Mutating a minibinder against the transcriptional regulator CtsR

The target was the transcriptional regulator CtsR from Bacillota.

Target sequence: MPRITNIIERFIKEMLEETENGIIEIGRNELAEQFGCAPSQINYVLTTRFTPYKGYYIESRRGGGGYIKIMKVGIEEDQDIGNLIINVIGDSITKNKAYHLIEGLREENIISKREEMLMKAAIEDTALASVTTRRNDLRADILKNMLLILIR

Starting binder sequence: DEERALFVAFRALRFLFNRYLRRLLSSGDGSDEAVRRFREKMRPLVREFLSPDDIERLRRYYPDDDAFQWLADVFEELLQ

The two are predicted to dock like this:
Amino acid sequence: MPRITNIIERFIKEMLEETENGIIEIGRNELAEQFGCAPSQINYVLTTRFTPYKGYYIESRRGGGGYIKIMKVGIEEDQDIGNLIINVIGDSITKNKAYHLIEGLREENIISKREEMLMKAAIEDTALASVTTRRNDLRADILKNMLLILIR
Amino acid sequence: DEERALFVAFRALRFLFNRYLRRLLSSGDGSDEAVRRFREKMRPLVREFLSPDDIERLRRYYPDDDAFQWLADVFEELLQ
Repeated sequence: MPRITNIIERFIKEMLEETENGIIEIGRNELAEQFGCAPSQINYVLTTRFTPYKGYYIESRRGGGGYIKIMKVGIEEDQDIGNLIINVIGDSITKNKAYHLIEGLREENIISKREEMLMKAAIEDTALASVTTRRNDLRADILKNMLLILIR
Repeated sequence: DEERALFVAFRALRFLFNRYLRRLLSSGDGSDEAVRRFREKMRPLVREFLSPDDIERLRRYYPDDDAFQWLADVFEELLQ
């Protein structure tokens, strides 16, 4: 549903520009209700279109009923994008979050389609099947190493 | 689908319109310039997501909804 996700992205960006401080705080379910879309479509847009390398930071509170805080942050120089992405990945990442990050890099033409396919395959659960504990930690390490090569 | 995307676009435009209008009203600035800035903010958003044909289709879904018809009139004017 690229048309609907593009609409959601555009309006979230517009809401951020409307505020004086570049910050919006809103319930995830409230946002979905206002737009008349599924909460999963909101989550998809947030994880793929509002990433730190695109100049956004998101805090999410599961215990707070799906409340989110979206911030527009300045990215002044492109040489810091690699470090920003590494910090977003952190010490642990789920397969689904890794997929969304990789897809976002493809959509911004930072990586090729072939690189996207290889990266997804490398961090897939089947590729990491021998590791049953701390699999998400290993996934984060692998993804960071690949990105250190690709974003240079 | 296309129909669902149309309703999402309209609802999002309505949401932003109401937020911008509340901001204008709460500022106490009713000057012609403030109203002009409000309209010029909304115009490109409406143009990006709705055509006149889209608005006509939406009107048929809400024939007796006066608030909707008023907002549709506003959006149509912005497309001119």

Every structure and effect described here came from a computational prediction of the interface, and none was measured.

The first mutant carried K41R in binder helix 2. The starting design had no reliable placement on the target, so Lys41 had no contacts to assign. Predicted binding improved, and this mutant became the template, the design on which further mutations were made. Arg41 lay against target Glu18, and its broad guanidinium group may have suited this acidic surface better than the lysine amine.

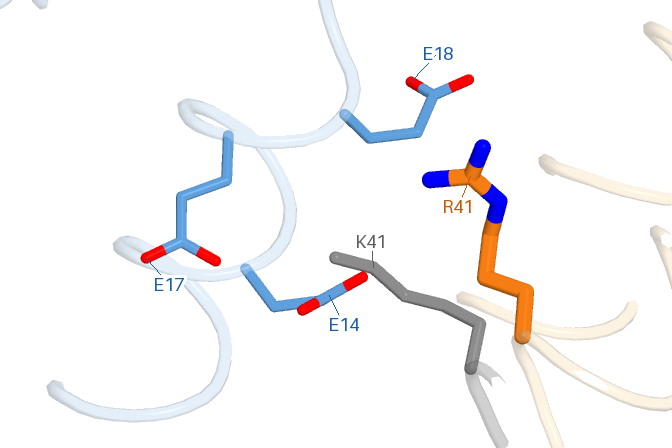
K41R beside target Glu14, Glu17 and Glu18, with the old side chain gray, the new one orange and target residues blue. Throughout, dashed lines are the polar contacts of just the one model drawn; the discussion ignores those that don't recur across predictions.

Next came A5S and R23K, both in helix 1. Ala5 had touched target Arg3, and Arg23 had formed a salt bridge with target Glu18. The pair greatly improved predicted binding and entered the template. Ser5 touched target Met1 and hydrogen-bonded to the backbone of target Pro2, while Lys23 kept the salt bridge. A better fit at the target's N-terminus may have helped, but neither mutation was tested alone.

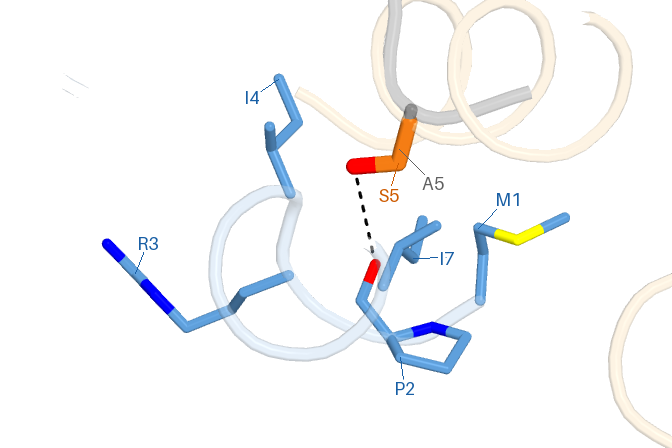
A5S near target Met1, Pro2, Arg3, Ile4 and Ile7.

A9I and R19Y also changed helix 1, where Ala9 had met target Ile7 and Arg19 had met target Met15. Predicted binding was sharply reduced, so the template stood. Both new residues kept those partners, with Ile9 adding target Arg3 and Tyr19 adding target Glu18. Nearby contacts shifted, and binder Ser5 traded target Met1 and Pro2 for Ile4. The added bulk may have nudged the helix out of position.

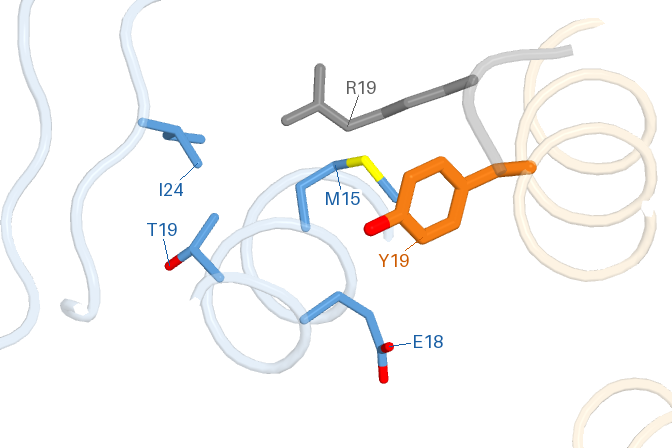
R19Y with target Met15, Glu18, Thr19 and Ile24.

F49D replaced a helix 2 ring that sat among target Pro2, Ile7, Arg10 and Phe11. This greatly reduced predicted binding. The mutant could not be placed with confidence, probably because a short, charged aspartate was a poor filling for a largely nonpolar site.

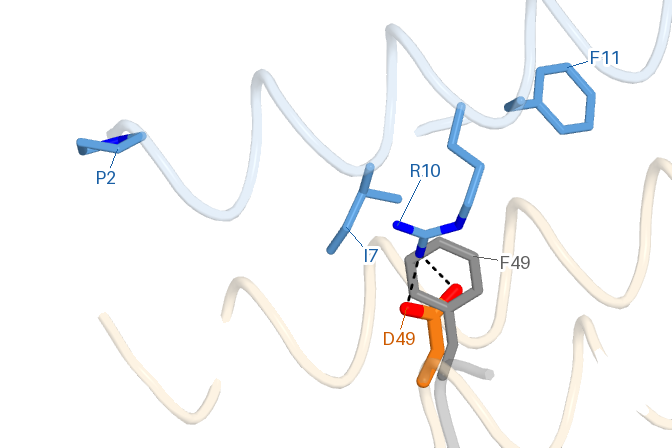
F49D among target Pro2, Ile7, Arg10 and Phe11.

One turn earlier in that helix, L45M changed a leucine that touched target Glu14. Predicted binding improved, and the mutation was kept. Met45 reached target Arg10 and Phe11 as well as Glu14, although binder Leu16 lost touch with target Met15. The longer, flexible side chain likely followed the target helix more closely.

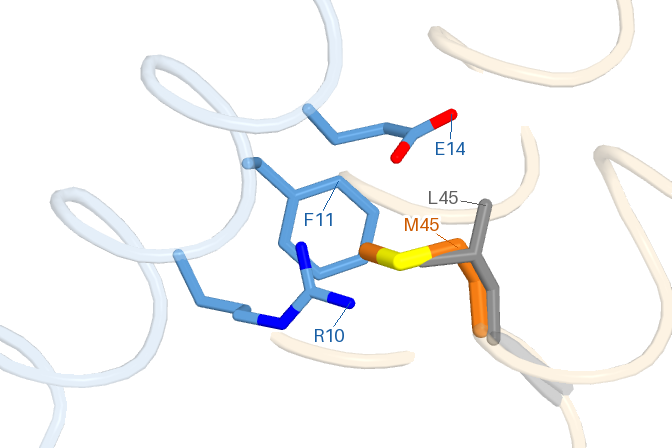
L45M beside target Arg10, Phe11 and Glu14.

L13A and S27A were then combined in helix 1. Leu13 had rested on target Phe11, whereas Ser27 had no consistent partner. Predicted binding was much reduced, and both were discarded. No dependable binding mode remained. The lost hydrophobic contact was the likelier cause, though this mutant could not separate the two changes.

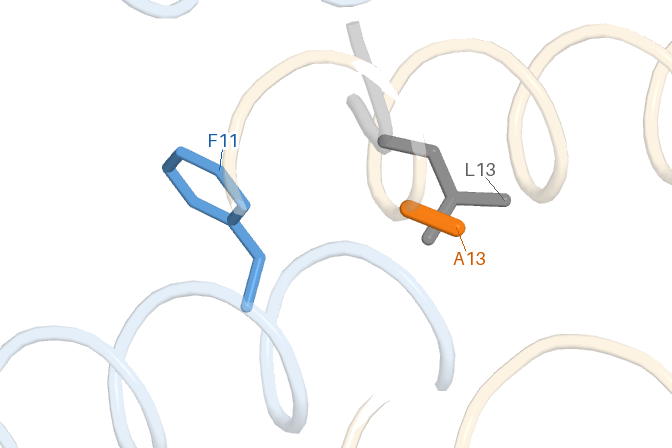
L13A next to target Phe11.

S5I replaced the binder serine that touched target Met1 and bonded to the Pro2 backbone. Predicted binding was essentially unchanged, and the template kept serine. Ile5 met target Ile4 and binder Val8 gained target Ile7, while binder Leu6 and Ala9 lost target Met1. The hydrogen bond thus appeared dispensable, perhaps because new nonpolar contacts made up for it.

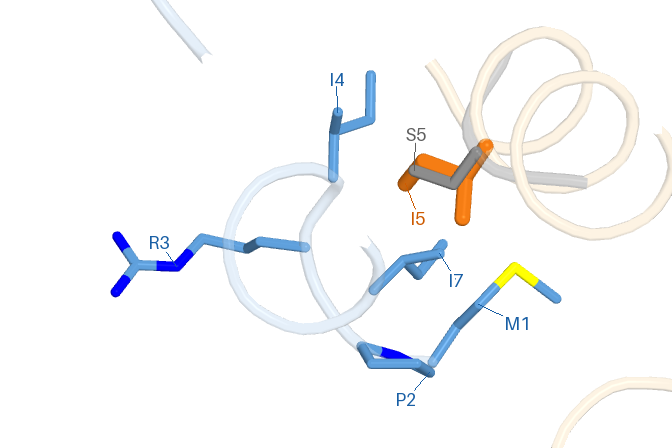
S5I near target Met1, Pro2, Arg3, Ile4 and Ile7.

L13A was then made alone, again shortening the leucine that faced target Phe11. The result was a large reduction in predicted binding, with no trustworthy placement. L13A was therefore damaging without S27A, presumably because a methyl group could not cover the target's aromatic ring.

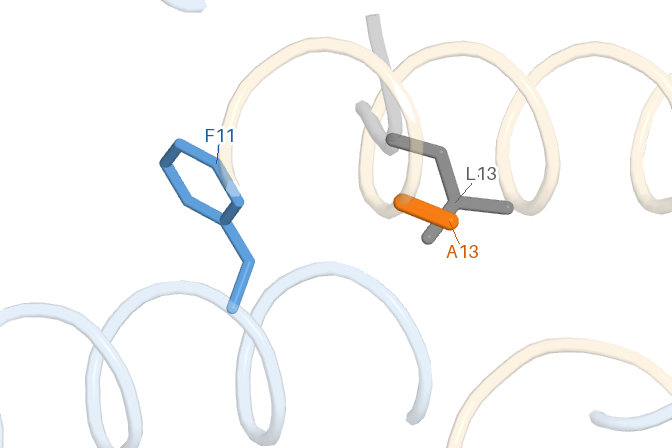
The single mutation L13A with target Phe11.

Another mutant paired F49D with Q69R. Phe49 had contacted target Pro2, Ile7, Arg10 and Phe11, while Gln69 in helix 4 had no lasting target contact. Predicted binding was strongly reduced, and the binder's position became uncertain. F49D alone had done the same, so Q69R evidently offered no rescue.

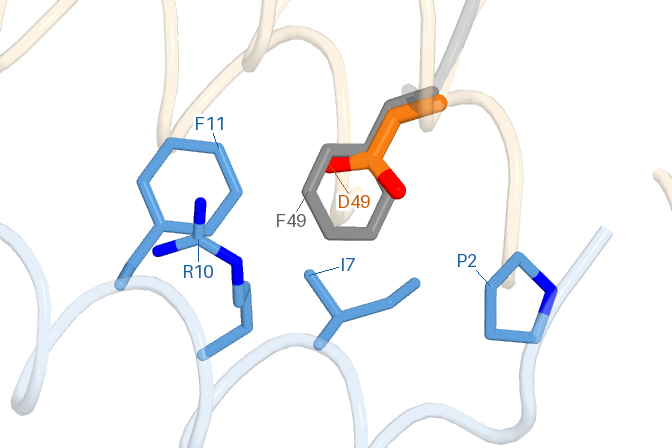
F49D overlaid on the template's pose, with target Pro2, Ile7, Arg10 and Phe11.

R11F and F15H came together in helix 1. Arg11 had hydrogen-bonded to the backbone of target Glu33 and Gln34 and lain along Gln34, Phe35 and Gly36. Binder Phe15 had touched target Met15, Ile26, Gln34 and Phe35. The pair severely reduced predicted binding and left no convincing complex. Phenylalanine could not supply arginine's hydrogen bonds, and histidine brought polarity to a greasy patch, so either could have been responsible.

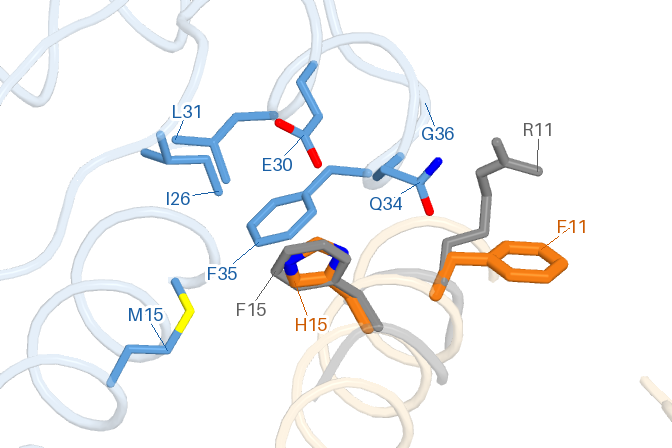
R11F and F15H overlaid on the template's pose, with target residues including Met15, Ile26, Gln34 and Phe35.

M45Q and F49Y changed neighboring turns of helix 2. Met45 had lain against target Arg10, Phe11 and Glu14, and binder Phe49 against target Pro2, Ile7, Arg10 and Phe11. Predicted binding was heavily reduced, and the mutant had no credible placement. Both mutations roughly preserved size while adding polar groups, which may have been costly to bury near target Phe11, though neither was tested separately.

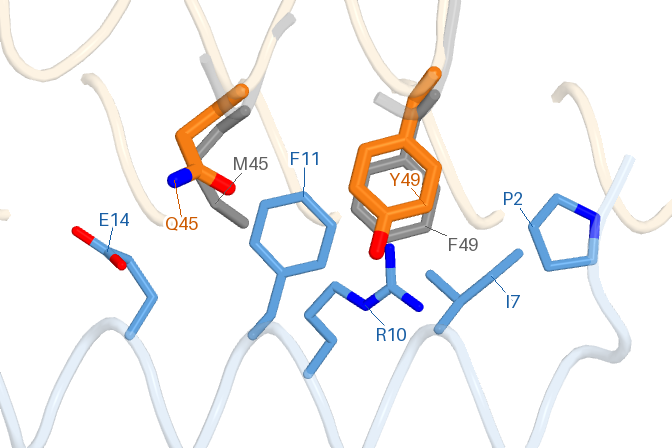
M45Q and F49Y with target Pro2, Ile7, Arg10, Phe11 and Glu14.

K23D and E48S changed two residues that formed salt bridges, binder Lys23 with target Glu18 and binder Glu48, in helix 2, with target Arg10. Predicted binding was greatly reduced, and no reliable contacts could be read. Aspartate may have repelled target Glu18, and serine had no charge to offer Arg10, but their separate costs remained unknown.

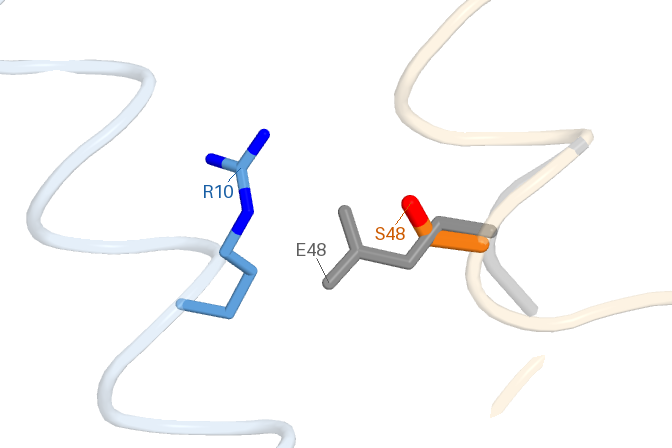
E48S overlaid on the template's pose, with target Arg10.

R4E in helix 1 was combined with D54R in helix 3. Arg4 had touched target Ile4, and Asp54 had only grazed target Met1. Together they improved predicted binding, and both joined the template. Glu4 stayed against target Ile4 and Arg54 settled onto target Met1, while binder Arg11 lost contact with target Gln34. Arginine's longer reach at position 54 may have helped, but the gain could not be assigned to either mutation.

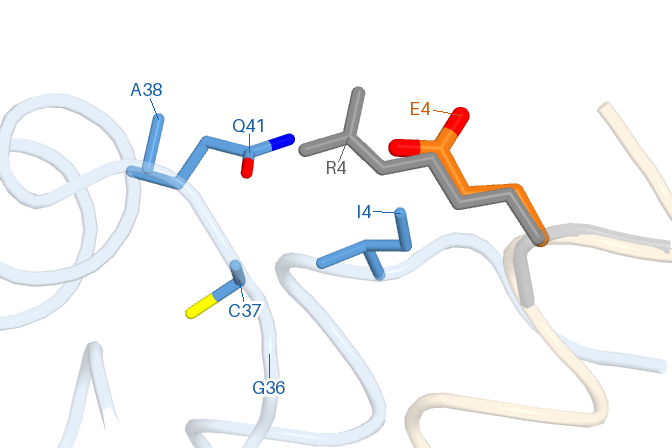
R4E near target Ile4, Gly36, Cys37, Ala38 and Gln41.

L16Y replaced a helix 1 leucine that lay against target Phe11 and Glu14. A large reduction in predicted binding followed. Tyr16 kept both partners and added target Met15 and Glu18, but binder Tyr20 lost its hydrogen bond to target Glu14. Binder Ala9 and Met45 also parted from target Met1 and Arg10, respectively. The larger ring probably made its new contacts at the expense of the surrounding fit.

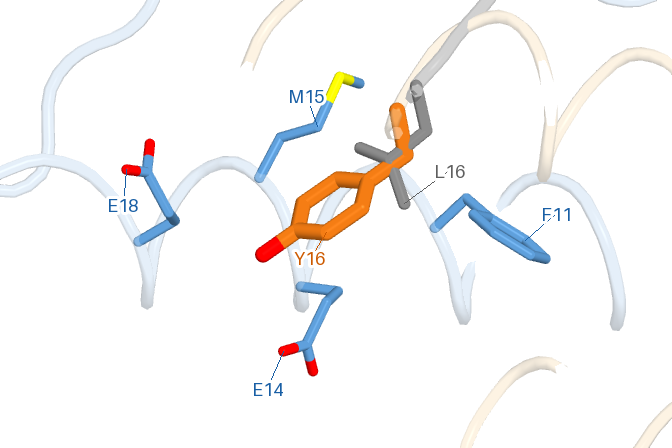
L16Y with target Phe11, Glu14, Met15 and Glu18.

V8E and F15L were paired in the same helix. Val8 had touched target Ile4, and Phe15 had sat among target Met15, Ile26, Leu31, Gln34 and Phe35. Predicted binding was sharply reduced, leaving the binder's orientation in doubt. A charge beside target Ile4, an underfilled hydrophobic patch, or both could have been the cause.

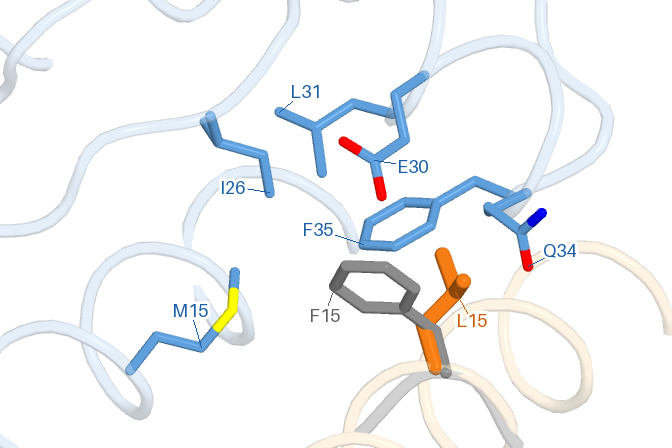
F15L overlaid on the template's pose, with target Met15, Ile26, Glu30, Leu31, Gln34 and Phe35.

R41E reversed the charge of the helix 2 arginine, which by then formed a salt bridge with target Glu14 and touched Glu18. This greatly reduced predicted binding, and the template kept arginine. Glu41 placed a negative charge close to target Glu18, and binder Ala9 lost target Met1. Exchanging an attraction for a repulsion was the likely reason.

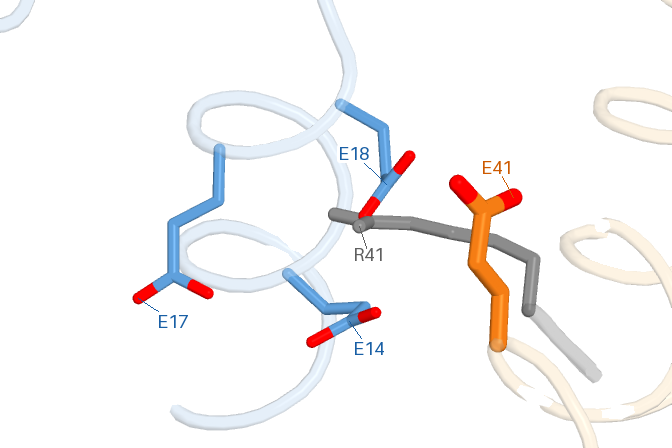
R41E beside target Glu14, Glu17 and Glu18.

The best design overall was the template carrying R4E, A5S, R23K, K41R, L45M and D54R. Its predicted binding was greatly improved over the start, and its interface was modelled with confidence.

Final binder sequence: DEEESLFVAFRALRFLFNRYLRKLLSSGDGSDEAVRRFRERMRPMVREFLSPDRIERLRRYYPDDDAFQWLADVFEELLQ

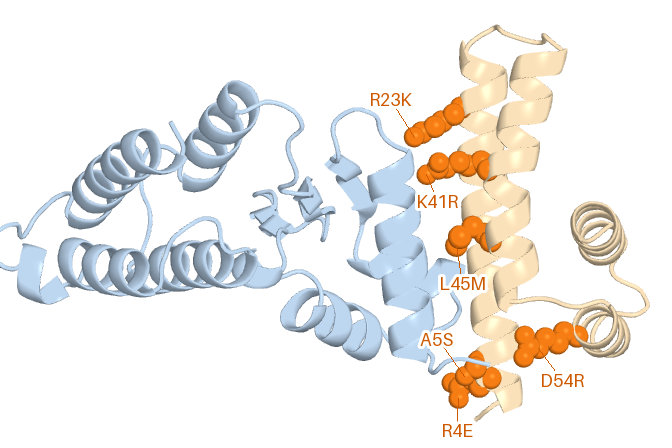
The final complex, with the target pale blue, the binder pale orange and the side chains that differ from the start as orange spheres.

The predictions favored a binder whose first two helices covered the target's nonpolar surface with well-fitted hydrophobic side chains. Binder Leu13, Leu16, Met45 and Phe49 surrounded target Phe11, and binder Phe15 occupied the patch around target Met15, Ile26 and Phe35. Shrinking position 13 to alanine, enlarging 16 to tyrosine and putting aspartate at 49 were each strongly disfavored. Histidine or leucine at 15, glutamine at 45 and tyrosine at 49 also looked worth avoiding, although they were tested only in pairs.

Around that core, the predictions favored complementary charges, most clearly arginine, and not glutamate, at binder position 41 facing target Glu14 and Glu18. Paired mutations also supported keeping a positive residue at binder position 23 for target Glu18 and a negative one at 48 for target Arg10. Near the target's N-terminus there was more latitude, with binder position 5 accepting serine or isoleucine, and binder Glu4 and Arg54 favored together.